Fitting a Helical Minibinder to a Siphonobacter Cytochrome c

How does a small protein grip a surface made of short side chains, prolines and exposed backbone? Nonpolar groups need close company, while polar groups that give up water need hydrogen bonds in return. That is the problem posed by this site on cytochrome c from an unclassified Siphonobacter, here faced by a 70-residue minibinder. All structures are computed, and every effect on binding is a judgment drawn from a modelled interface rather than a measurement.

Target sequence: MNIRFILVIGLFSSLPAAAQSKPPADVEKILQKYACLTCHQIDTRVVGPAYKEVARKKYKPEQIVALIHKPDPSHWPSYPPMSPMPQVPKEEALKVARWINSLTVSKK

Starting binder sequence: QSPDEELIEIITRFERNIRKEALQGLISEELADFLINHMIKYAKKQGSKEGLRLLRNHKKEMKKLYKKLQ

This is the structural model for those sequences.
């Protein structure tokens, strides 16, 4: 009766942490085009909050677009203020915003 | 950790990230300079002499880097 030792070990190595967070290719290109990843990452702080922390604020996508164009430092008082980015078109900012909000999607 | 030490850590992460992106061709010189100047403005507002020193040196290093990448 030795089968019980094997069943637990194989489960720990099969979870690729990055797979659930990777942006779609079109969003990734927008993030690169406007240098968003210079100051933001998905899971960790660089200069601004991690995108998962932004998602936890539960902003509507239109609110994220507005904050990209005209940031409000009072929302993130412990972070350096983000520079206004009015050059990001609304349609592209909406794609990023919807992707950010998907980072907190709970299964149901 | 003091506020200035936290700012220095933020600046260090920023500098590492932007240099890596420049080497990968992922950020233009114009946009990199814009972001560096924004960080300088913030370090000035915070009164961080060490932060300013780091960022001004980084700005010079990035100009040299972009000349090499041309």
């Amino acid at each position: 009766m030795n089968i019980r030792f094997i069943l637990v070990i194989g489960l720990f190595s099969s979870l690729p942490a990055a797979a659930q967070s990777k942006p779609p290719a079109d969003v990734e290109k927008i993030l690169q085009k406007y240098a968003c990843l210079t100051c933001h990452q998905i899971d960790t702080r660089v200069v601004g909050p991690a995108y998962k922390e932004v998602a936890r604020k539960k902003y509507k996508p239109e609110q994220i677009v507005a904050l990209i164009h005209k940031p409000d430092p009072s929302h993130w008082p412990s972070y350096p203020p983000m520079s206004p980015m009015p050059q990001v078109p609304k349609e592209e900012a909406l794609k990023v915003a919807r992707w950010i909000n998907s980072l907190t999607v709970s299964k149901k | 950790q003091s506020p200035d030490e936290e700012l220095i850590e933020i600046i260090t992460r920023f500098e590492r990230n932007i240099r890596k992106e420049a080497l990968q061709g992922l950020i233009s010189e114009e946009l990199a300079d814009f972001l560096i100047n924004h960080m300088i403005k913030y370090a000035k507002k915070q009164g961080s002499k060490e932060g300013l020193r780091l960022l001004r040196n980084h700005k010079k290093e990035m100009k040299k880097l972009y000349k090499k990448l041309q």

The binder's first helix runs along the target's Thr38 and the loop from Arg45 to Val47. Its second helix reaches from the target's Tyr34 and Ala35 to a proline-rich loop around Pro81 and Ser83. Mutations are always in the binder, and each variant is compared with the working design, the best one so far.

Are Glu21Leu, Leu26Tyr and Tyr42Asp together expected to enhance or reduce affinity? They are expected to reduce it. Beforehand, Glu21 in the first helix hydrogen-bonds to the target's Thr38, Leu26 in the connecting loop grazes the target's Gln32, and Tyr42 in the second helix rests on the target's Pro80 and Pro81. The variant cannot be placed reliably on the target, and the blame cannot be divided among its mutations.

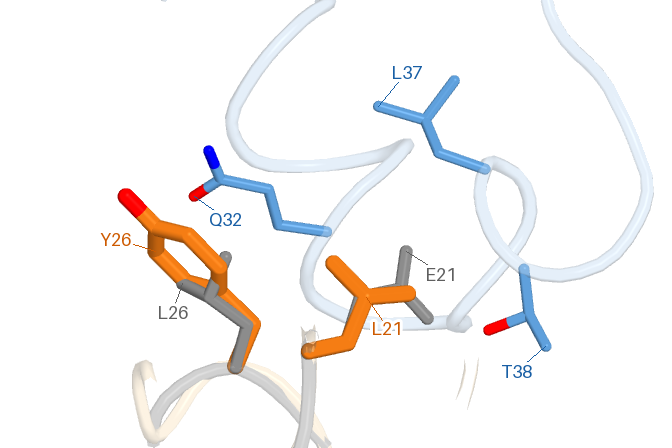
Glu21Leu and Leu26Tyr are laid onto the earlier pose near the target's Gln32, Leu37 and Thr38, with old side chains gray, new ones orange and target residues blue. Here and below, any dashes link polar atoms that lie close in one sampled model; the discussion ignores those that don't recur across predictions.

Do Arg13Trp, Leu26Phe and Phe34Tyr give the target a stronger partner? No, a weaker one is predicted. The binder's Arg13 donates hydrogen bonds to the backbone of the target's Arg45 and Val46, while its Phe34 lies against the target's Ser83. Tryptophan would struggle to copy arginine's bonding, but with the pose uncertain and other mutations present, that is only a suspicion.

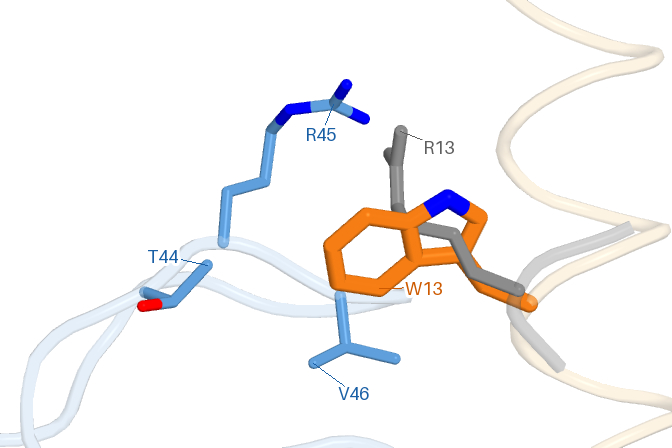
Arg13Trp is shown beside the target's Thr44, Arg45 and Val46.

How does Glu21Lys look for binding? Poor: predicted binding deteriorates. Glutamate engages both the side chain and the backbone of the target's Thr38, whereas the lysine variant has no dependable pose. Reversed charge or extra length could be responsible.

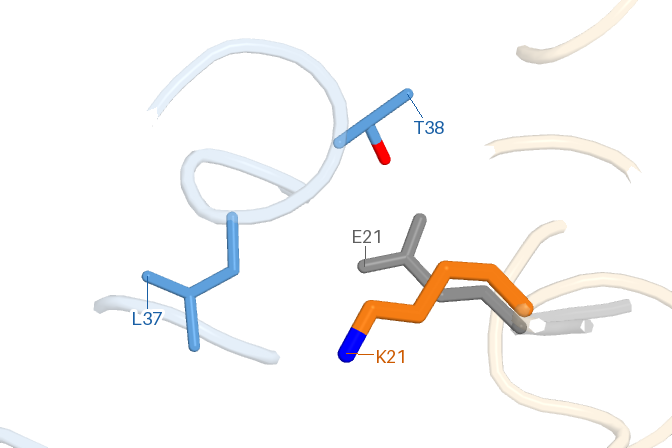
Glu21Lys is shown with the target's Leu37 and Thr38.

Would a variant with Phe34Val, Leu35Phe and Gln46Lys bind better or worse than the working design? Neither; it is modelled as about the same. In the second helix, Val34 nearly loses touch with the target's Ser83, while Phe35 keeps leucine's contact with the target's Thr38 and adds Ala35, Ser83 and Met85. Binder position 46 has no lasting contact either way. A gain may be offsetting a loss.

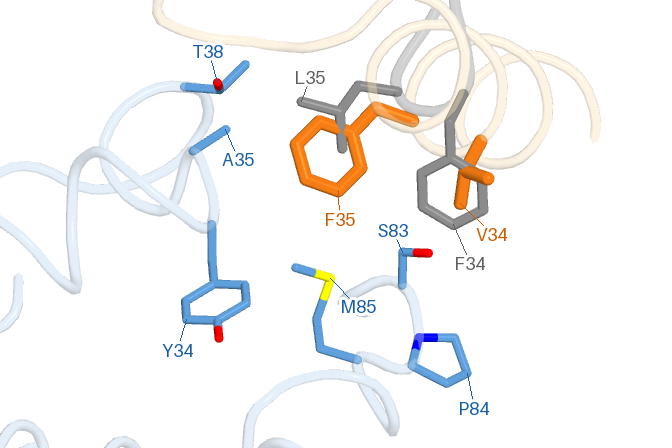
Leu35Phe and Phe34Val appear near the target's Ala35, Thr38, Ser83 and Met85.

Is Ile10Gln deleterious to binding? Yes, the prediction says so. Isoleucine in the first helix nestles against the target's Arg45, Val47 and Pro80, and with glutamine the binder finds no trustworthy placement. A long, flexible side chain ending in an amide probably suits this largely nonpolar spot badly.

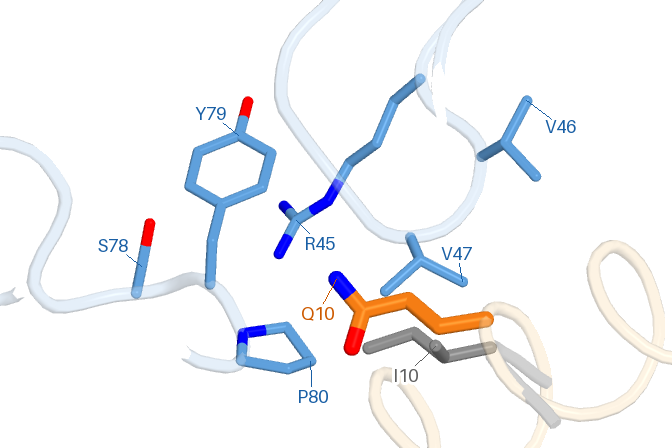
Ile10Gln is shown among the target's Arg45, Val47 and Pro80.

Should we expect Met39Glu to raise or lower affinity? We should expect it to lower affinity. Methionine in the second helix touches the target's Val47, and the glutamate variant's pose is unresolved. A carboxylate against valine would plausibly shed water with nothing to bond to in exchange.

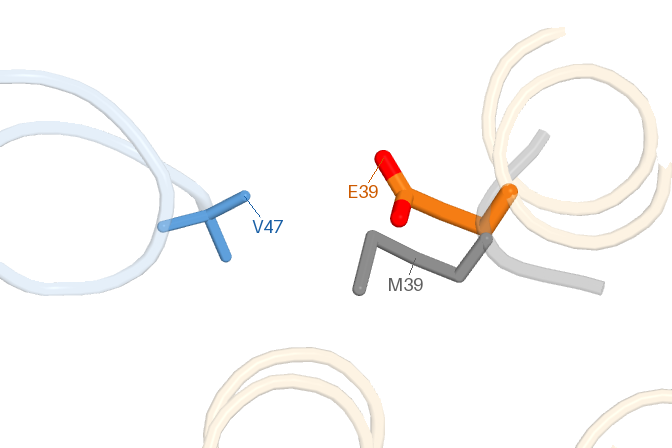
Met39Glu is shown next to the target's Val47.

Does Glu21Leu on its own make a stronger partner for the target? No, it is computed to make a weaker one, again with no reliable pose. Leucine cannot form glutamate's hydrogen bonds to the target's Thr38, but it also has a different shape, and either difference might matter.

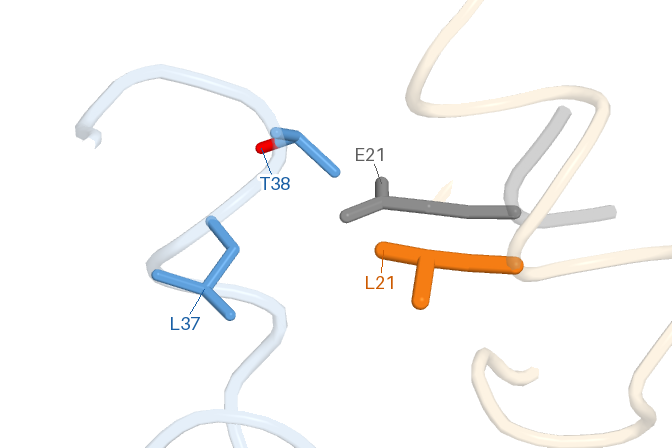
Glu21Leu is shown alongside the target's Leu37 and Thr38.

What is the outlook for Glu21Ala? Unremarkable, with predicted binding about unchanged. Alanine only brushes the target's Thr38, which gains contact with the binder's Asn17 and loses it with Phe14 and Leu35. Glutamate's hydrogen bonds therefore seem dispensable, and leucine and lysine may suffer more from what they introduce than from what they remove. The working design keeps Glu21.

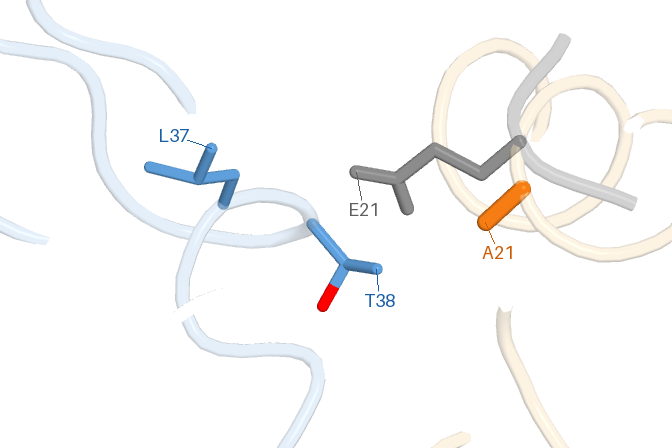
Glu21Ala is shown facing the target's Leu37 and Thr38.

Would Glu6Asp, Arg13Tyr and Leu31Lys together bind better or worse? Worse than the working design, by prediction. These positions supply a salt bridge to the target's Arg45, hydrogen bonds to the backbone of its Arg45 and Val46, and nonpolar contact with its Tyr34 and Ala35, respectively. The variant has no credible pose, so we cannot tell which disturbance counts most.

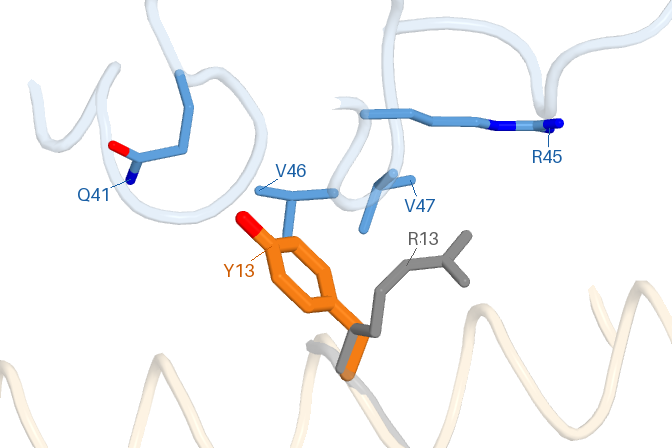
Arg13Tyr is laid onto the earlier pose near the target's Gln41, Arg45, Val46 and Val47.

Is the combination of Phe34Gln, Leu35Phe and His38Asn deleterious? No, it is predicted to be advantageous, and all three mutations enter the working design. Where phenylalanine merely leaned on the target's Ser83, Gln34 hydrogen-bonds to it and to the backbone of Pro84. Phe35 spreads across the target's Thr38, Ser83 and Met85, and Asn38 preserves histidine's bond to the backbone of the target's Pro81. The binder's Leu31 trades the target's Ala35 for Met85. Amides seem well matched to this loop's exposed oxygens, but no mutation earns the credit alone, and Leu35Phe also appeared in a neutral variant.

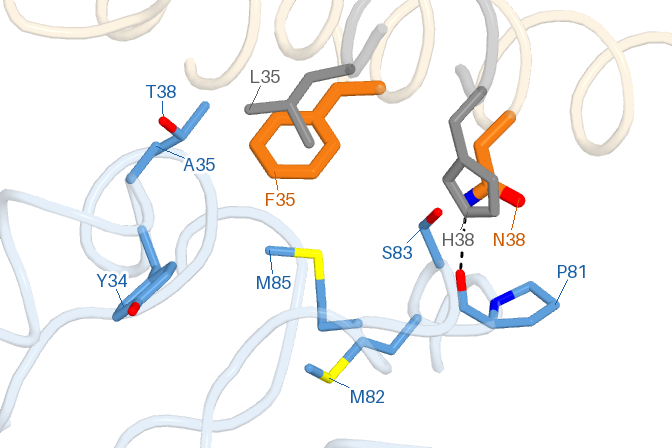
Leu35Phe and His38Asn are shown with the target's Thr38, Pro81, Ser83 and Met85.

Is Glu6Asp by itself expected to enhance or reduce affinity? It is expected to reduce it. Glutamate in the first helix forms a salt bridge with the target's Arg45, while aspartate holds no steady contact. The charge is the same, so the likely trouble is reach: aspartate is shorter by a methylene group.

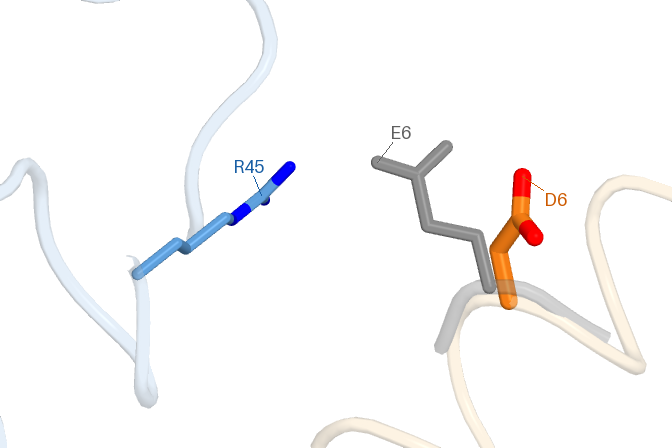
Glu6Asp is shown with the target's Arg45.

Does Met39Val offer the target a stronger partner? No, the modelled partner is about equivalent, and methionine stays. Valine still touches the target's Val47. The binder's Ile10 and Arg13 pick up contacts along that loop, while Arg13 and Gln34 lose backbone hydrogen bonds to the target's Val46 and Pro84. Set beside glutamate, valine suggests that nonpolar character matters more here than length.

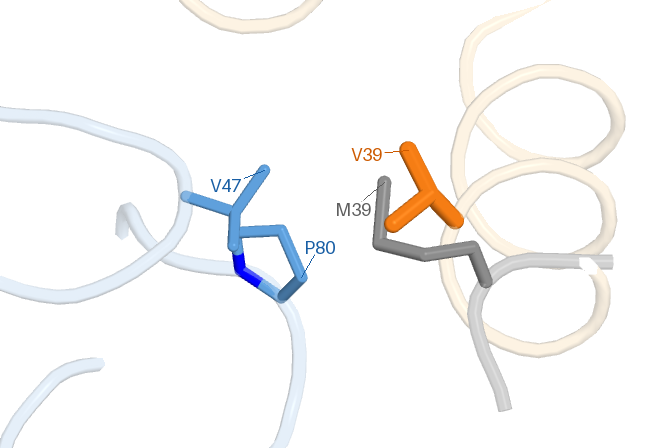
Met39Val is shown near the target's Val47 and Pro80.

How does Leu31Phe look? Poor, with predicted binding declining. Leucine in the second helix sits against the target's Met85, whereas the ring meets the target's Tyr34 and Gln87. Farther off, the target's Thr38 loses its contact with the binder's Phe14 and its backbone bond to Glu21. The larger residue may be nudging the whole binder out of position.

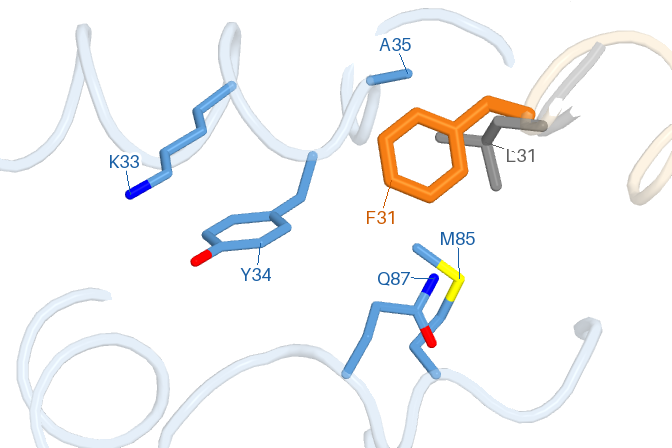
Leu31Phe is shown among the target's Tyr34, Met85 and Gln87.

Would the Ile10Val variant bind better or worse? Neither: the computed result is about level, so the mutation is not adopted. Valine keeps the target's Val47 but no longer reaches Pro80. Apparently a smaller branched side chain is enough here.

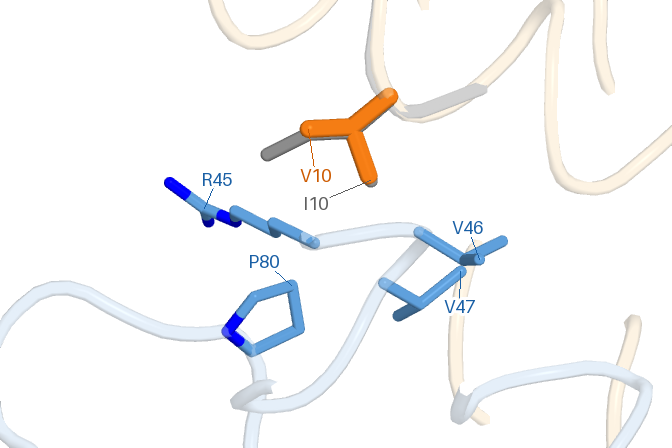
Ile10Val is shown beside the target's Val47 and Pro80.

Do Phe14Trp, Asn17Tyr and Glu21Tyr together harm binding? Yes, they are predicted to be deleterious. Trp14 leaves the target's Thr38 and Cys39 for Val46, keeping Val47. Both tyrosines touch the target, but neither retains its predecessor's hydrogen bonding to Thr38. The binder's Arg13 also lets go of the target's Val46, and its Gln34 of Pro84. So much aromatic bulk on the first helix may crowd out polar contacts, though no single ring can be blamed.

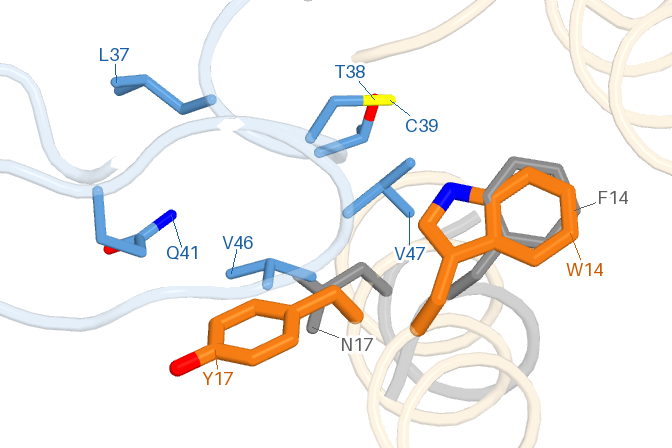
Phe14Trp and Asn17Tyr are shown with the target's Thr38, Cys39, Gln41, Val46 and Val47.

Are Arg13Lys, Glu21Leu and Asn38His expected to strengthen or weaken affinity? They are expected to weaken it. Lys13 only skims the target's Arg45 and Val46, without arginine's backbone bonds, and Leu21 touches the target's Thr38 without hydrogen bonding. His38 keeps the bond to the target's Pro81 and adds contact with Met82. The first-helix mutations are the likelier culprits, especially as Glu21Leu fared badly alone.

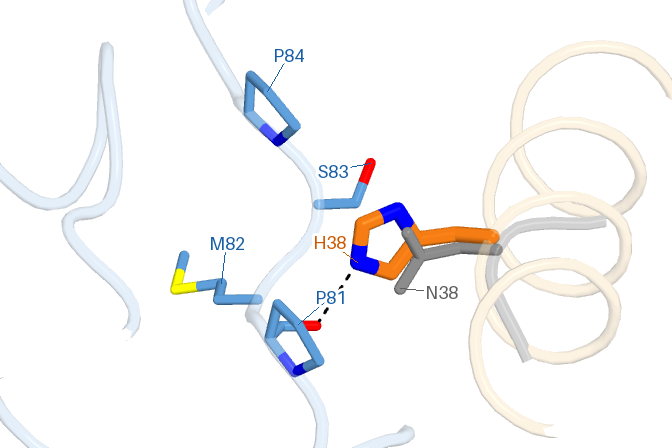
Asn38His is shown against the target's Pro81, Met82, Ser83 and Pro84.

Does Ile10Thr give the target a stronger partner? Yes, a stronger one is predicted, and Thr10 joins the working design. Like valine, threonine keeps the target's Val47 and gives up Pro80. All the tolerated residues here branch at the beta carbon, unlike glutamine, so shape may matter more than polarity. The contacts do not explain threonine's edge over valine.

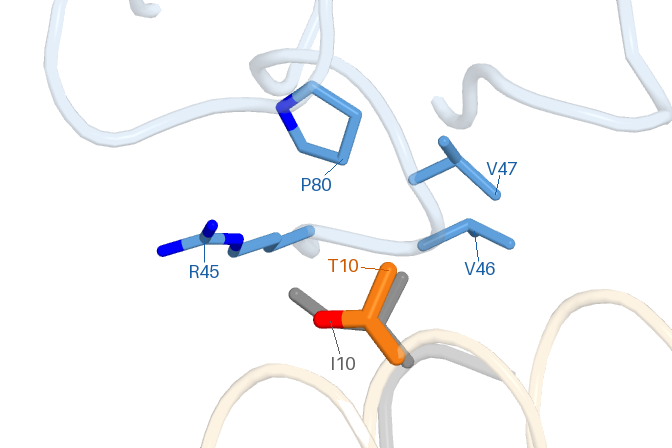
Ile10Thr is shown near the target's Arg45, Val47 and Pro80.

What are the prospects for Phe14Leu? Promising: predicted binding improves by a large margin, and the mutation is carried forward. Phenylalanine touches the target's Thr38, Cys39 and Val47, but leucine touches only Val47. The target's Thr38 gains contact with the binder's Asn17, while losing Ile18 and its backbone bond to Glu21. The contacts alone do not account for such a gain. Perhaps the smaller side chain lets the first helix settle more comfortably.

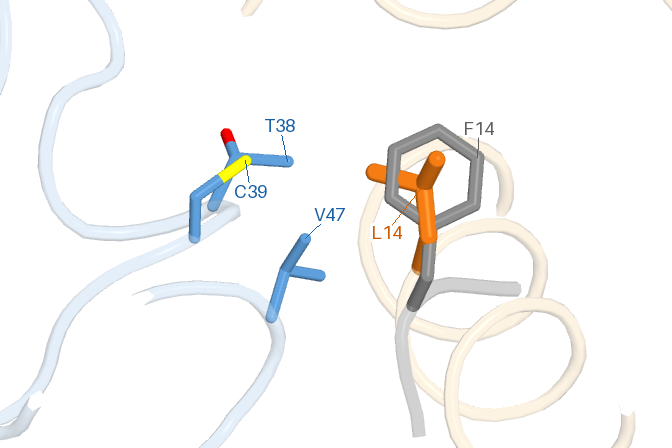
Phe14Leu is shown with the target's Thr38, Cys39 and Val47.

Would Arg13Tyr alone bind better or worse than the working design? Worse, as modelled. Arginine lies against the target's Val46 and hydrogen-bonds to its backbone, while tyrosine makes no lasting contact, and the binder's Asn17 stops packing against the target's Thr38. Arginine's reach and hydrogen bonding seem to outweigh any repulsion from the target's nearby Arg45.

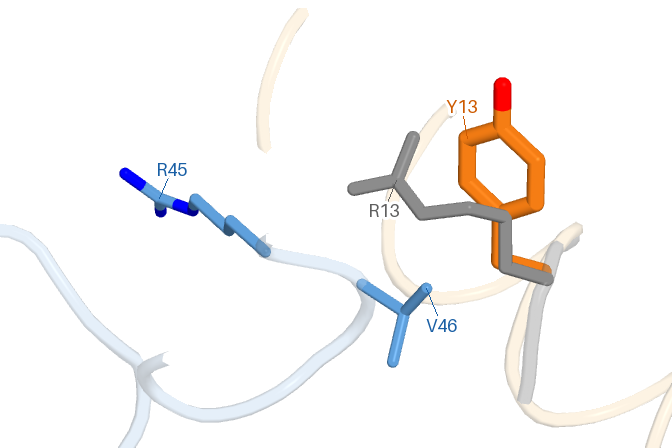
Arg13Tyr is shown beside the target's Arg45 and Val46.

The best design overall thus carries Ile10Thr, Phe14Leu, Phe34Gln, Leu35Phe and His38Asn. Its modelled interface is confident, and it is predicted to bind far better than the starting design.

Final binder sequence: QSPDEELIETITRLERNIRKEALQGLISEELADQFINNMIKYAKKQGSKEGLRLLRNHKKEMKKLYKKLQ

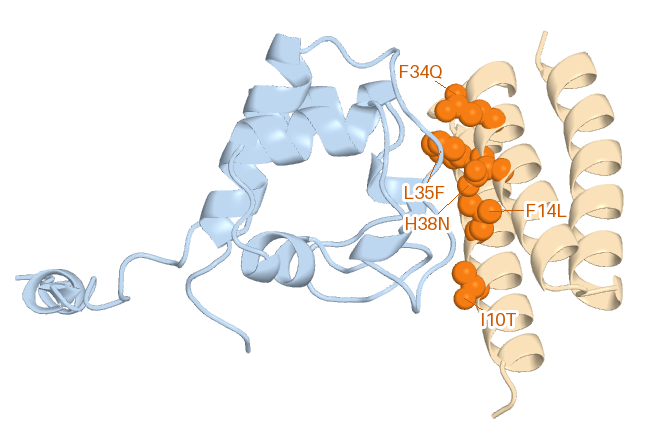
The whole final complex shows the target in pale blue, the binder in pale orange and the side chains that differ from the start as orange spheres.

So what does this target want from a binder? On the first helix, the predictions favor Glu6, long enough to reach the target's Arg45, and Arg13, bonded to the backbone of its Val46. Against the target's Val47 they favor modest side chains, threonine at binder position 10 and, above all, leucine at 14. The binder's Asn17 and Glu21 hydrogen-bond to the target's Thr38, although alanine is tolerated at 21.

On the second helix, the predictions favor Gln34, Phe35 and Asn38 as a set, with amides for the target's loop from Pro81 to Pro84 and a ring against its Thr38 and Met85. They also favor leucine at binder position 31 and a nonpolar residue at 39. The binder's Tyr42 covers the target's Pro80 and Pro81, though it is never tested alone.

The predictions argue against aspartate at binder position 6, glutamine at 10, tyrosine at 13, leucine or lysine at 21, phenylalanine at 31 and glutamate at 39, and against loading the first helix with large aromatic rings.